# A nanobody on a TIR domain: reading a greasy surface with polar edges

What does it take to hold a surface that is mostly grease, but ringed by polar groups? A binder here must bury hydrophobic side chains without overfilling the space, and still satisfy the polar atoms at the rim. The target is a TIR domain-containing protein from unclassified Bradyrhizobium; TIR domains are widespread in immune signalling. The binder is a nanobody, a single antibody domain that reaches out with three loops, CDR1 to CDR3. Both chains are numbered sequentially, not by an antibody scheme.

Target sequence: MAEEFEYDVAFSFCAIDEGVATQLNDFLSPRLKTFIYSERRREIAGTDGQESFSQVYGRTARLVVVLFRPEWGETPWTRVERDAIKNRSLDDGWDFTTFVPTVDRPQCRLGYRRRGCM

Starting binder: QVQLQESGGGLVQAGGSLRLSCAKSGRNFNILAMGWFRQAPGKEREFVAAILWQGNLPNYADSVKGRFTILRDKGMNTAYLQMNSLEPEDTAVYYCAALLFDPEKGKADLFWGQGTQVTVSS

Every structure and every outcome below is computed by a prediction model, and none has been tested by experiment.

In the starting model, the target's Phe27 is the centre of the site. The binder's Ala33, Phe37, Ala50, Ala97 and Leu110 all pack against it. Binder Leu52 and Leu99 cover the target's Leu24 beside it, and binder Asn59 hydrogen-bonds to the backbone of target Leu28. This binder is our first reference; a mutant replaces it only if it is predicted to bind better.

## Phe27 and its surroundings

Q: Would the binder bind better or worse after Ala33 to His in CDR1 and Ala108 to Val in CDR3?

A: Much worse, by the prediction, so the reference stays. Ala33 packs on target Phe27, while Ala108 uses its backbone to hydrogen-bond to target Gln23. The mutant has no trustworthy placement, so its new contacts can't be read. Perhaps the larger side chains crowd a close-fitting surface.

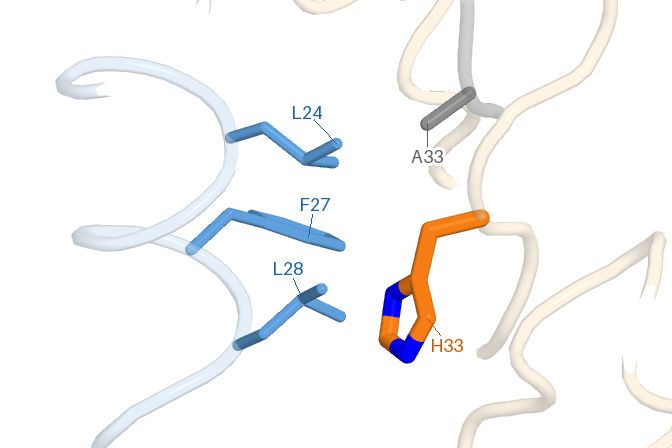
Ala33 to His, with the old side chain in gray, the new one in orange and target residues Leu24, Phe27 and Leu28 in blue. The close-ups each come from a single predicted structure, whose polar contacts are dashed; a bond that most other predictions lack is treated as absent in the text.

Q: Is this mutant a gain or a loss for binding, in your view: Gln54 to Glu and Leu57 to Phe in CDR2, with Leu99 to Phe and Phe101 to Tyr in CDR3?

A: Seemingly a loss, the model predicts, and the reference stands. Gln54 packs on target Val100, Leu99 on Gln23 and Leu24, and Phe101 on Val20 and Thr102; Leu57 only grazes its neighbours. The model cannot place the mutant reliably, and four changes at once leave the culprit unknown.

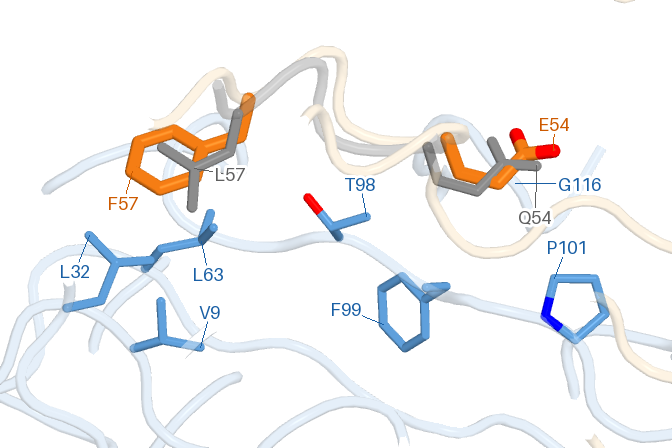
Gln54 to Glu and Leu57 to Phe, near target residues Val9, Leu32, Leu63, Thr98, Phe99, Pro101 and Gly116.

Q: Does the next mutant lose or gain affinity relative to the reference? It carries Asn30 to Asp in CDR1, Asn56 to Ser in CDR2, and Phe101 to Tyr and Lys107 to Pro in CDR3.

A: It is predicted to lose affinity, and the reference is kept. Only Phe101 has firm contacts to risk, on target Val20 and Thr102. Proline is rigid, so Lys107 to Pro may disturb the loop, but nothing here separates it from its companions.

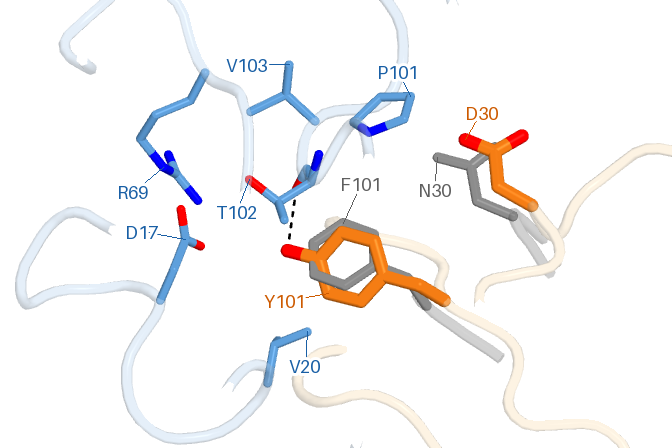
Phe101 to Tyr and Asn30 to Asp, near target residues Asp17, Val20, Arg69, Pro101, Thr102 and Val103.

Q: Suppose we introduce Gln54 to Lys in CDR2 and Leu99 to Thr in CDR3. What happens to binding?

A: Binding decreases, according to the prediction; the reference remains. Leu99 packs on target Gln23 and Leu24, and threonine offers less greasy surface there. Lysine also brings a positive charge to a side of the target rich in arginine. Either could contribute, but the pair is not separated.

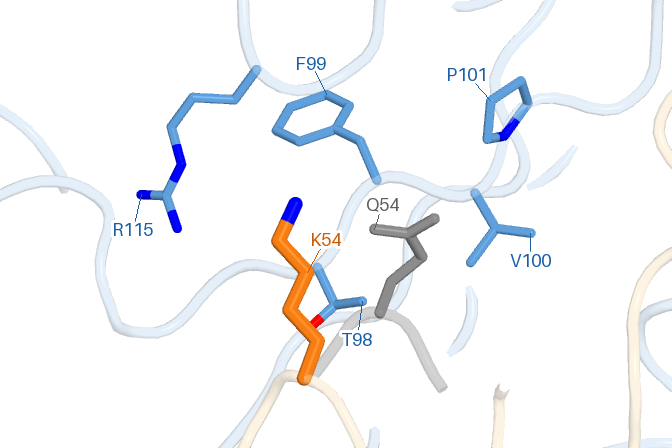
Gln54 to Lys, near target residues Thr98, Phe99, Val100, Pro101 and Arg115.

Q: Would the binder bind better or worse after Gly35 to His in CDR1 and Ile51 to Leu in CDR2?

A: Far worse, the model expects, so the reference is unchanged. Gly35 lightly touches target Phe27, and Ile51 lightly touches Leu28. Glycine has no side chain, so histidine needs room that may not exist; Ile51 to Leu is much the milder swap, though its share is untested.

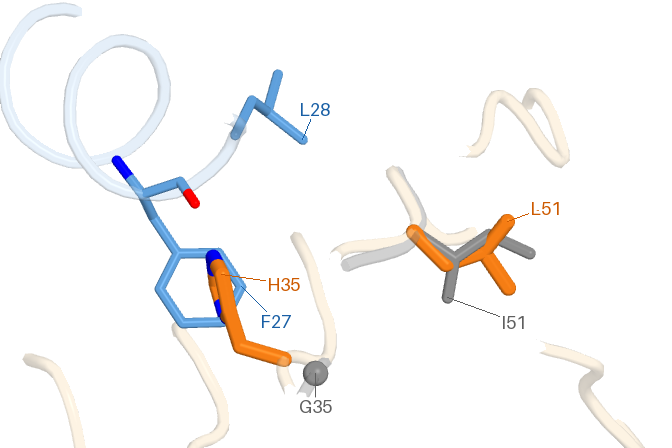
Gly35 to His and Ile51 to Leu, laid onto the earlier design's pose, near target residues Phe27 and Leu28.

## From CDR2 to the Thr102 loop

Q: Now a single change: Gln54 to Glu in CDR2. A gain or a loss?

A: Seemingly a gain, by prediction, and this mutant becomes the new reference. Residue 54 packs on target Val100 before and after, so the listed contacts do not explain it. The new negative charge may suit the nearby arginines, though no salt bridge appears. Notice that this same change sat inside a losing mutant earlier: company matters.

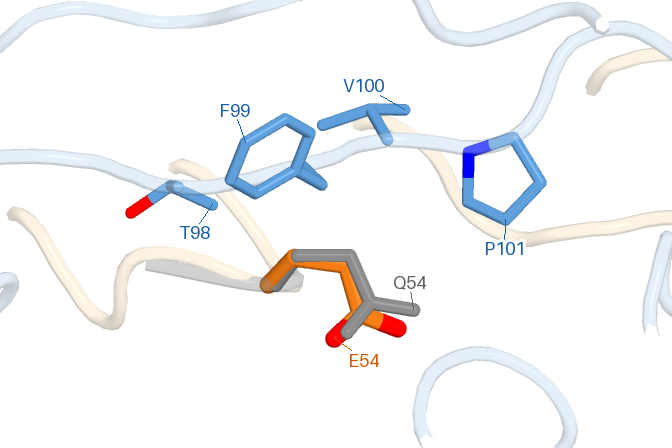
Gln54 to Glu, near target residues Thr98, Phe99, Val100 and Pro101.

Q: Does the mutant with Leu32 to Tyr in CDR1 and Asn59 to His in CDR2 lose or gain affinity?

A: It loses a great deal of predicted affinity, and the reference holds. Asn59 hydrogen-bonds to the backbone of target Leu28 and to Ser29, and packs on Leu32. Histidine is bulkier and may not keep that arrangement. Binder Leu32 makes only light contacts, yet its part in the loss cannot be excluded.

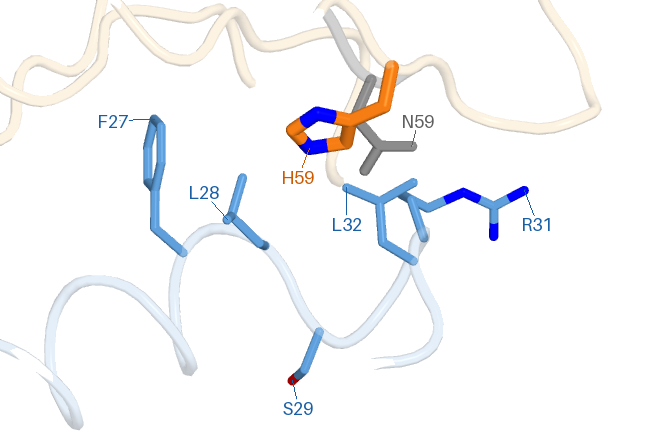
Asn59 to His, near target residues Phe27, Leu28, Ser29, Arg31 and Leu32.

Q: What happens to binding with Phe101 to Tyr and Leu110 to Gln, both in CDR3?

A: Binding increases, the model predicts, and the reference now carries both changes. Tyr101 still packs on target Val20 and Thr102, and adds a hydrogen bond to the backbone of Thr102. Gln110 still packs on Phe27. The extra bond is a plausible source of the gain, but the two changes arrive together.

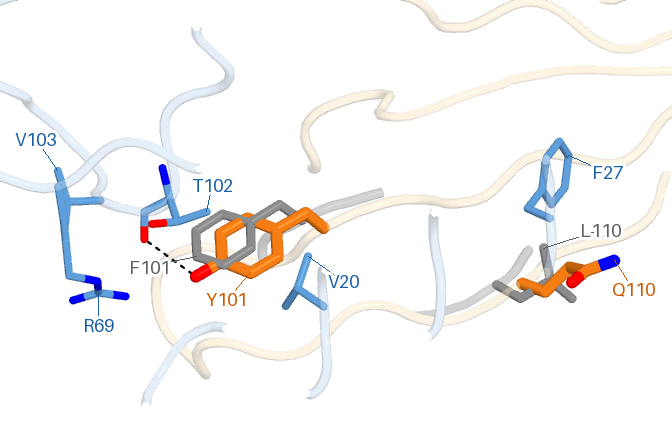
Phe101 to Tyr and Leu110 to Gln, near target residues Val20, Phe27, Arg69, Thr102 and Val103.

Q: Would binding be better or worse after Asn56 to Gly in CDR2?

A: Neither; it is predicted to be about the same, and the reference stays. Residue 56 has no steady contact with the target before or after, so there is little here to win or lose.

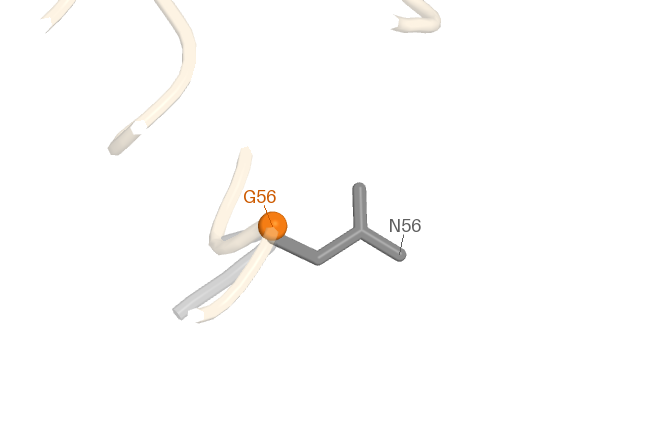
Asn56 to Gly, with no target residue close enough to be drawn.

## Between the helix and the strands

Q: A gain or a loss: Leu32 to Phe and Met34 to Val in CDR1, Glu54 to Ala in CDR2, and Leu99 to Thr in CDR3?

A: Seemingly a large loss, in the model's estimate, so the reference is retained. Phe32 does gain packing on target Phe11, Leu24, Leu28 and Val65. But the whole pose shifts: Thr99 keeps Phe27 and gives up Gln23 and Leu24, while Ala54 trades Val100 for Thr98. More grease in one spot apparently does not repay the losses elsewhere.

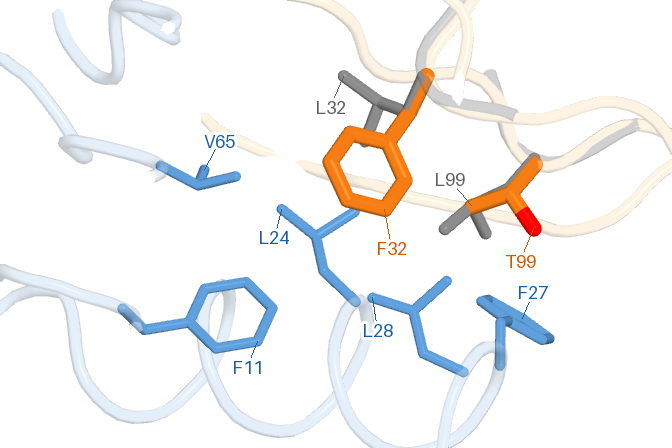
Leu32 to Phe and Leu99 to Thr, with the old binder laid onto the new pose, near target residues Phe11, Leu24, Phe27, Leu28 and Val65.

Q: Does Asp109 to Glu in CDR3 lose or gain affinity?

A: Neither gain nor loss is predicted, and the reference is unchanged. The charge is the same, the side chain slightly longer, and the contact with target Gln23 stays faint in both.

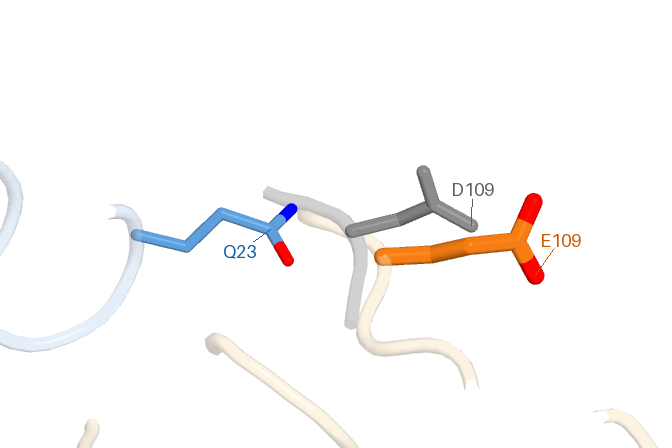
Asp109 to Glu, near target residue Gln23.

Q: What happens to binding with Ala33 to Ile in CDR1 and Ala108 to Leu in CDR3?

A: Binding decreases sharply, by prediction; the reference stays. Both positions were enlarged before, with His and Val. Here both newcomers are greasy, so poor hydrophobic match is an unlikely culprit. Size is the likelier one, at either position or both.

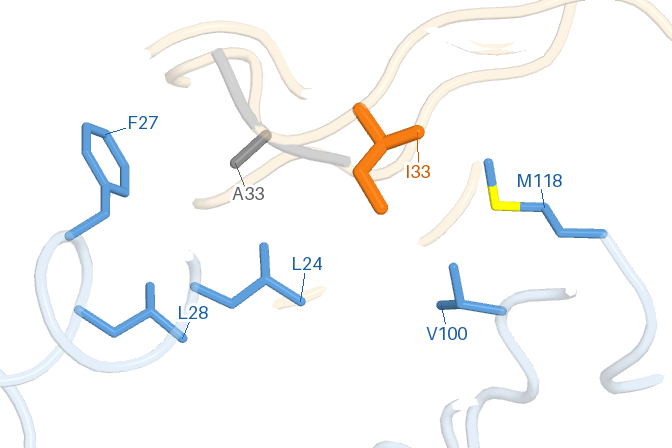
Ala33 to Ile, near target residues Leu24, Phe27, Leu28, Val100 and Met118.

Q: Better or worse after Asn30 to Asp in CDR1, Leu57 to Phe and Pro58 to Thr in CDR2, and Glu104 to Arg in CDR3?

A: Better, the model predicts, and all four changes enter the reference. Leu57 packs only on target Leu63; Phe57 packs on Val9, Leu28, Leu32 and Leu63. That broad aromatic contact may help, even though a salt bridge between binder Asp62 and target Arg31 disappears. The other three positions have no steady target contact, and their effects remain unresolved.

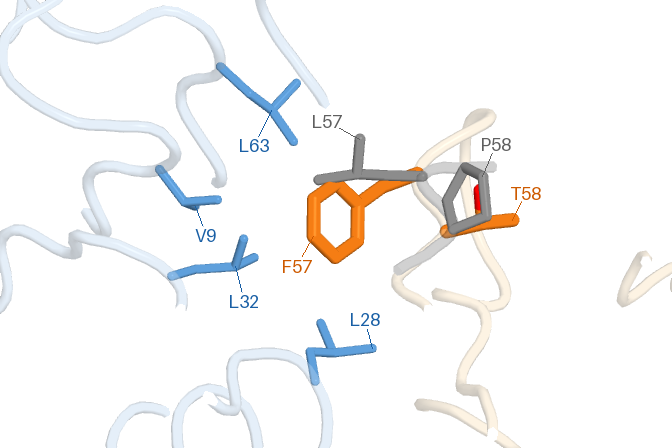
Leu57 to Phe and Pro58 to Thr, near target residues Val9, Leu28, Leu32 and Leu63.

## The helix and its rim, from all three loops

Q: A gain or a loss: Ala50 to Gly, Gly55 to Glu and Asn59 to Lys in CDR2, with Asp109 to Gln in CDR3?

A: Seemingly a heavy loss, as modelled, and the reference stands. Ala50 packs on target Phe27 and Leu28, and glycine removes that methyl group. Asn59 hydrogen-bonds to the backbone of Leu28 and Pro30, which a long, charged lysine may not reproduce. The shares of the four changes are unknown.

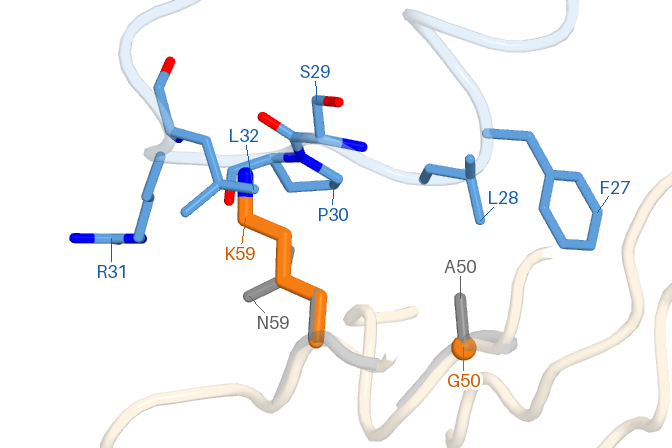
Asn59 to Lys and Ala50 to Gly, laid onto the earlier design's pose, near target residues Phe27, Leu28, Ser29, Pro30, Arg31 and Leu32.

Q: Does this mutant lose or gain affinity: Leu32 to Arg, Ala33 to Asp and Gly35 to Glu in CDR1, with Pro103 to Thr in CDR3?

A: It loses much of its predicted affinity, so the reference is kept. Ala33 packs on target Phe27 and Leu28, and three charged side chains now face this greasy region. Burying charge without a partner is costly, which probably matters more than Pro103 giving up its packing on Asp104.

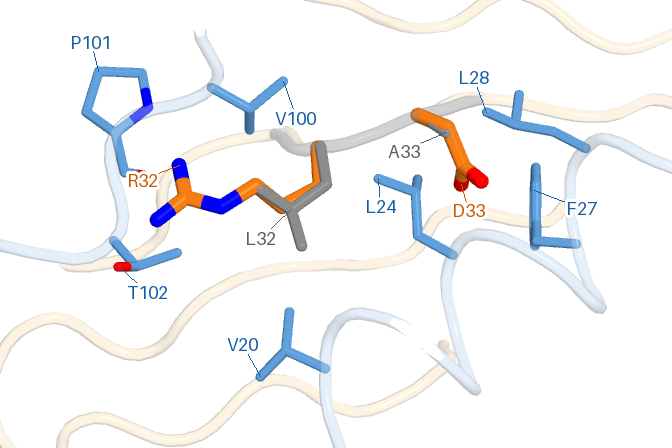
Ala33 to Asp and Leu32 to Arg, laid onto the earlier design's pose, near target residues Val20, Leu24, Phe27, Leu28, Val100, Pro101 and Thr102.

Q: What happens to binding with Ala33 to Asn in CDR1, Phe57 to Trp in CDR2, and Ala98 to Ile and Leu99 to Phe in CDR3?

A: Binding decreases strongly, the model says, and the reference remains. Every new side chain is larger than the old one, and Ala33, Phe57 and Leu99 all sit in established packing. Overcrowding is a fair guess, but no single change can be blamed.

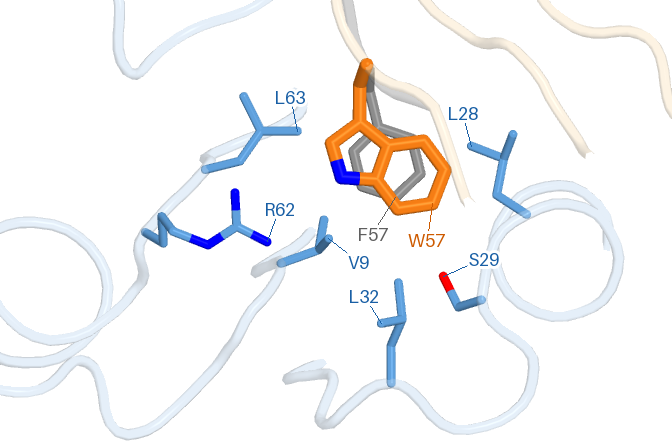
Phe57 to Trp, laid onto the earlier design's pose, near target residues Val9, Leu28, Ser29, Leu32, Arg62 and Leu63.

Q: Better or worse after Glu54 to Gln and Asn56 to Ser in CDR2, with Leu99 to Phe and Gln110 to Ile in CDR3?

A: Far worse, apparently, in the prediction; the reference stays. Phe99 keeps Leu99's contacts with target Gln23, Leu24 and Phe27, and Ile110 still packs on Phe27. However, Gln54 loses its packing on Val100, and Ala50 loses Phe27. Those losses fit the result, though they hardly seem to account for its size.

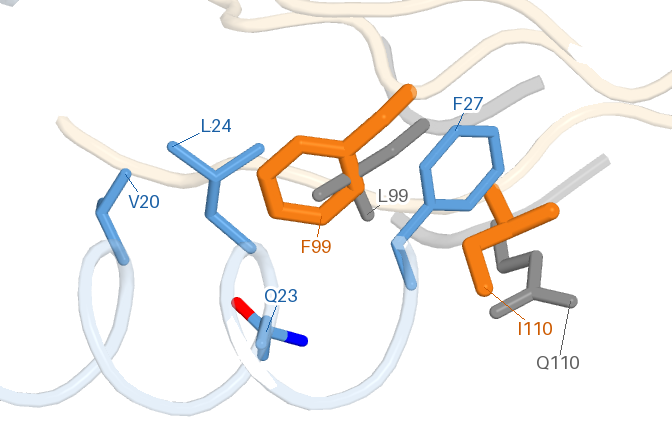
Leu99 to Phe and Gln110 to Ile, near target residues Val20, Gln23, Leu24 and Phe27.

Q: A gain or a loss: Phe29 to Leu in CDR1 with Asn56 to Gly in CDR2?

A: Seemingly a gain, by prediction, and the reference takes both changes. Neither residue touches the target steadily, before or after, so the contacts offer no explanation. Asn56 to Gly alone was neutral on an earlier reference, which hints at Phe29 to Leu or at the pairing, without proving either.

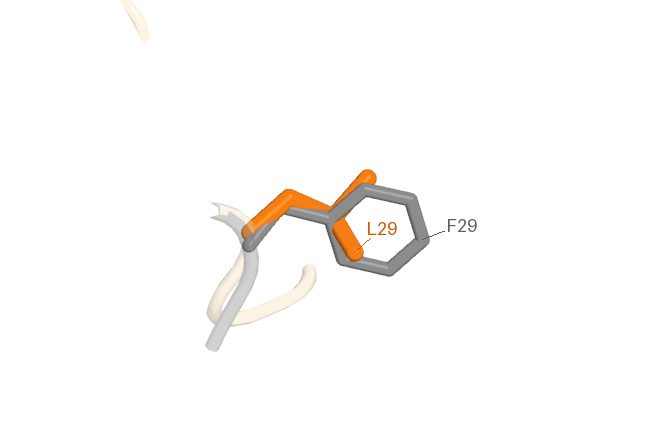
Phe29 to Leu, with no target residue close enough to be drawn.

## The complete interface

This last reference is the overall best, predicted to bind far better than the starting binder. It carries Leu29, Asp30, Glu54, Gly56, Phe57, Thr58, Tyr101, Arg104 and Gln110.

Final binder: QVQLQESGGGLVQAGGSLRLSCAKSGRNLDILAMGWFRQAPGKEREFVAAILWEGGFTNYADSVKGRFTILRDKGMNTAYLQMNSLEPEDTAVYYCAALLYDPRKGKADQFWGQGTQVTVSS

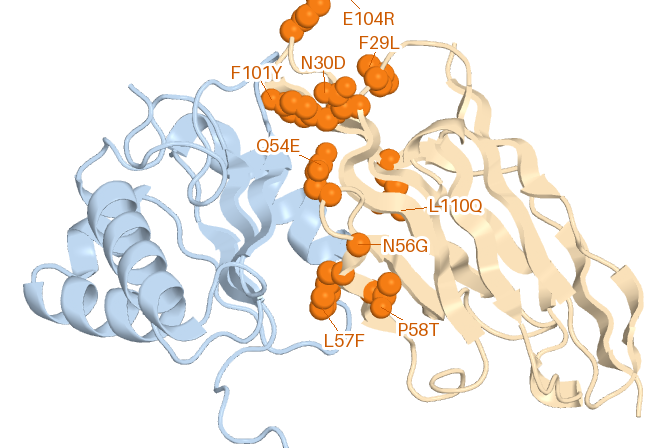
The whole final complex, with the target in pale blue, the binder in pale orange, and the side chains that differ from the start as orange spheres.

## What this target wants from a binder

So what do the predictions favor? Around target Phe27, they favor small binder residues: Ala33 and Ala50, with Gly35 close by. Each replacement tried there, whether larger, charged or, at position 50, smaller, sits in a losing mutant, always with companions. Ala108 also looks best left small, keeping its backbone hydrogen bond to target Gln23.

Leu99 suits the patch formed by target Gln23, Leu24 and Phe27; mutants with Thr or Phe there all lose, though never as single changes. Across target Val9, Leu28, Leu32 and Leu63, Phe57 gives broad aromatic packing, while a mutant including Trp fares badly.

At the rim, the predictions favor side chains that can hydrogen-bond: Asn59 to the backbone of target Leu28 and Pro30, and Tyr101 to that of Thr102. Glu54, beside Val100, has the clearest support, since it helps as a lone change. Gln110 shows that a polar residue can still pack on Phe27.

What should a designer avoid? Above all, bulk or unpaired charge against Phe27, and trading away the Asn59 contacts. Positions 56 and 109 tolerate the gentle changes tried alone, so they offer freedom more than grip.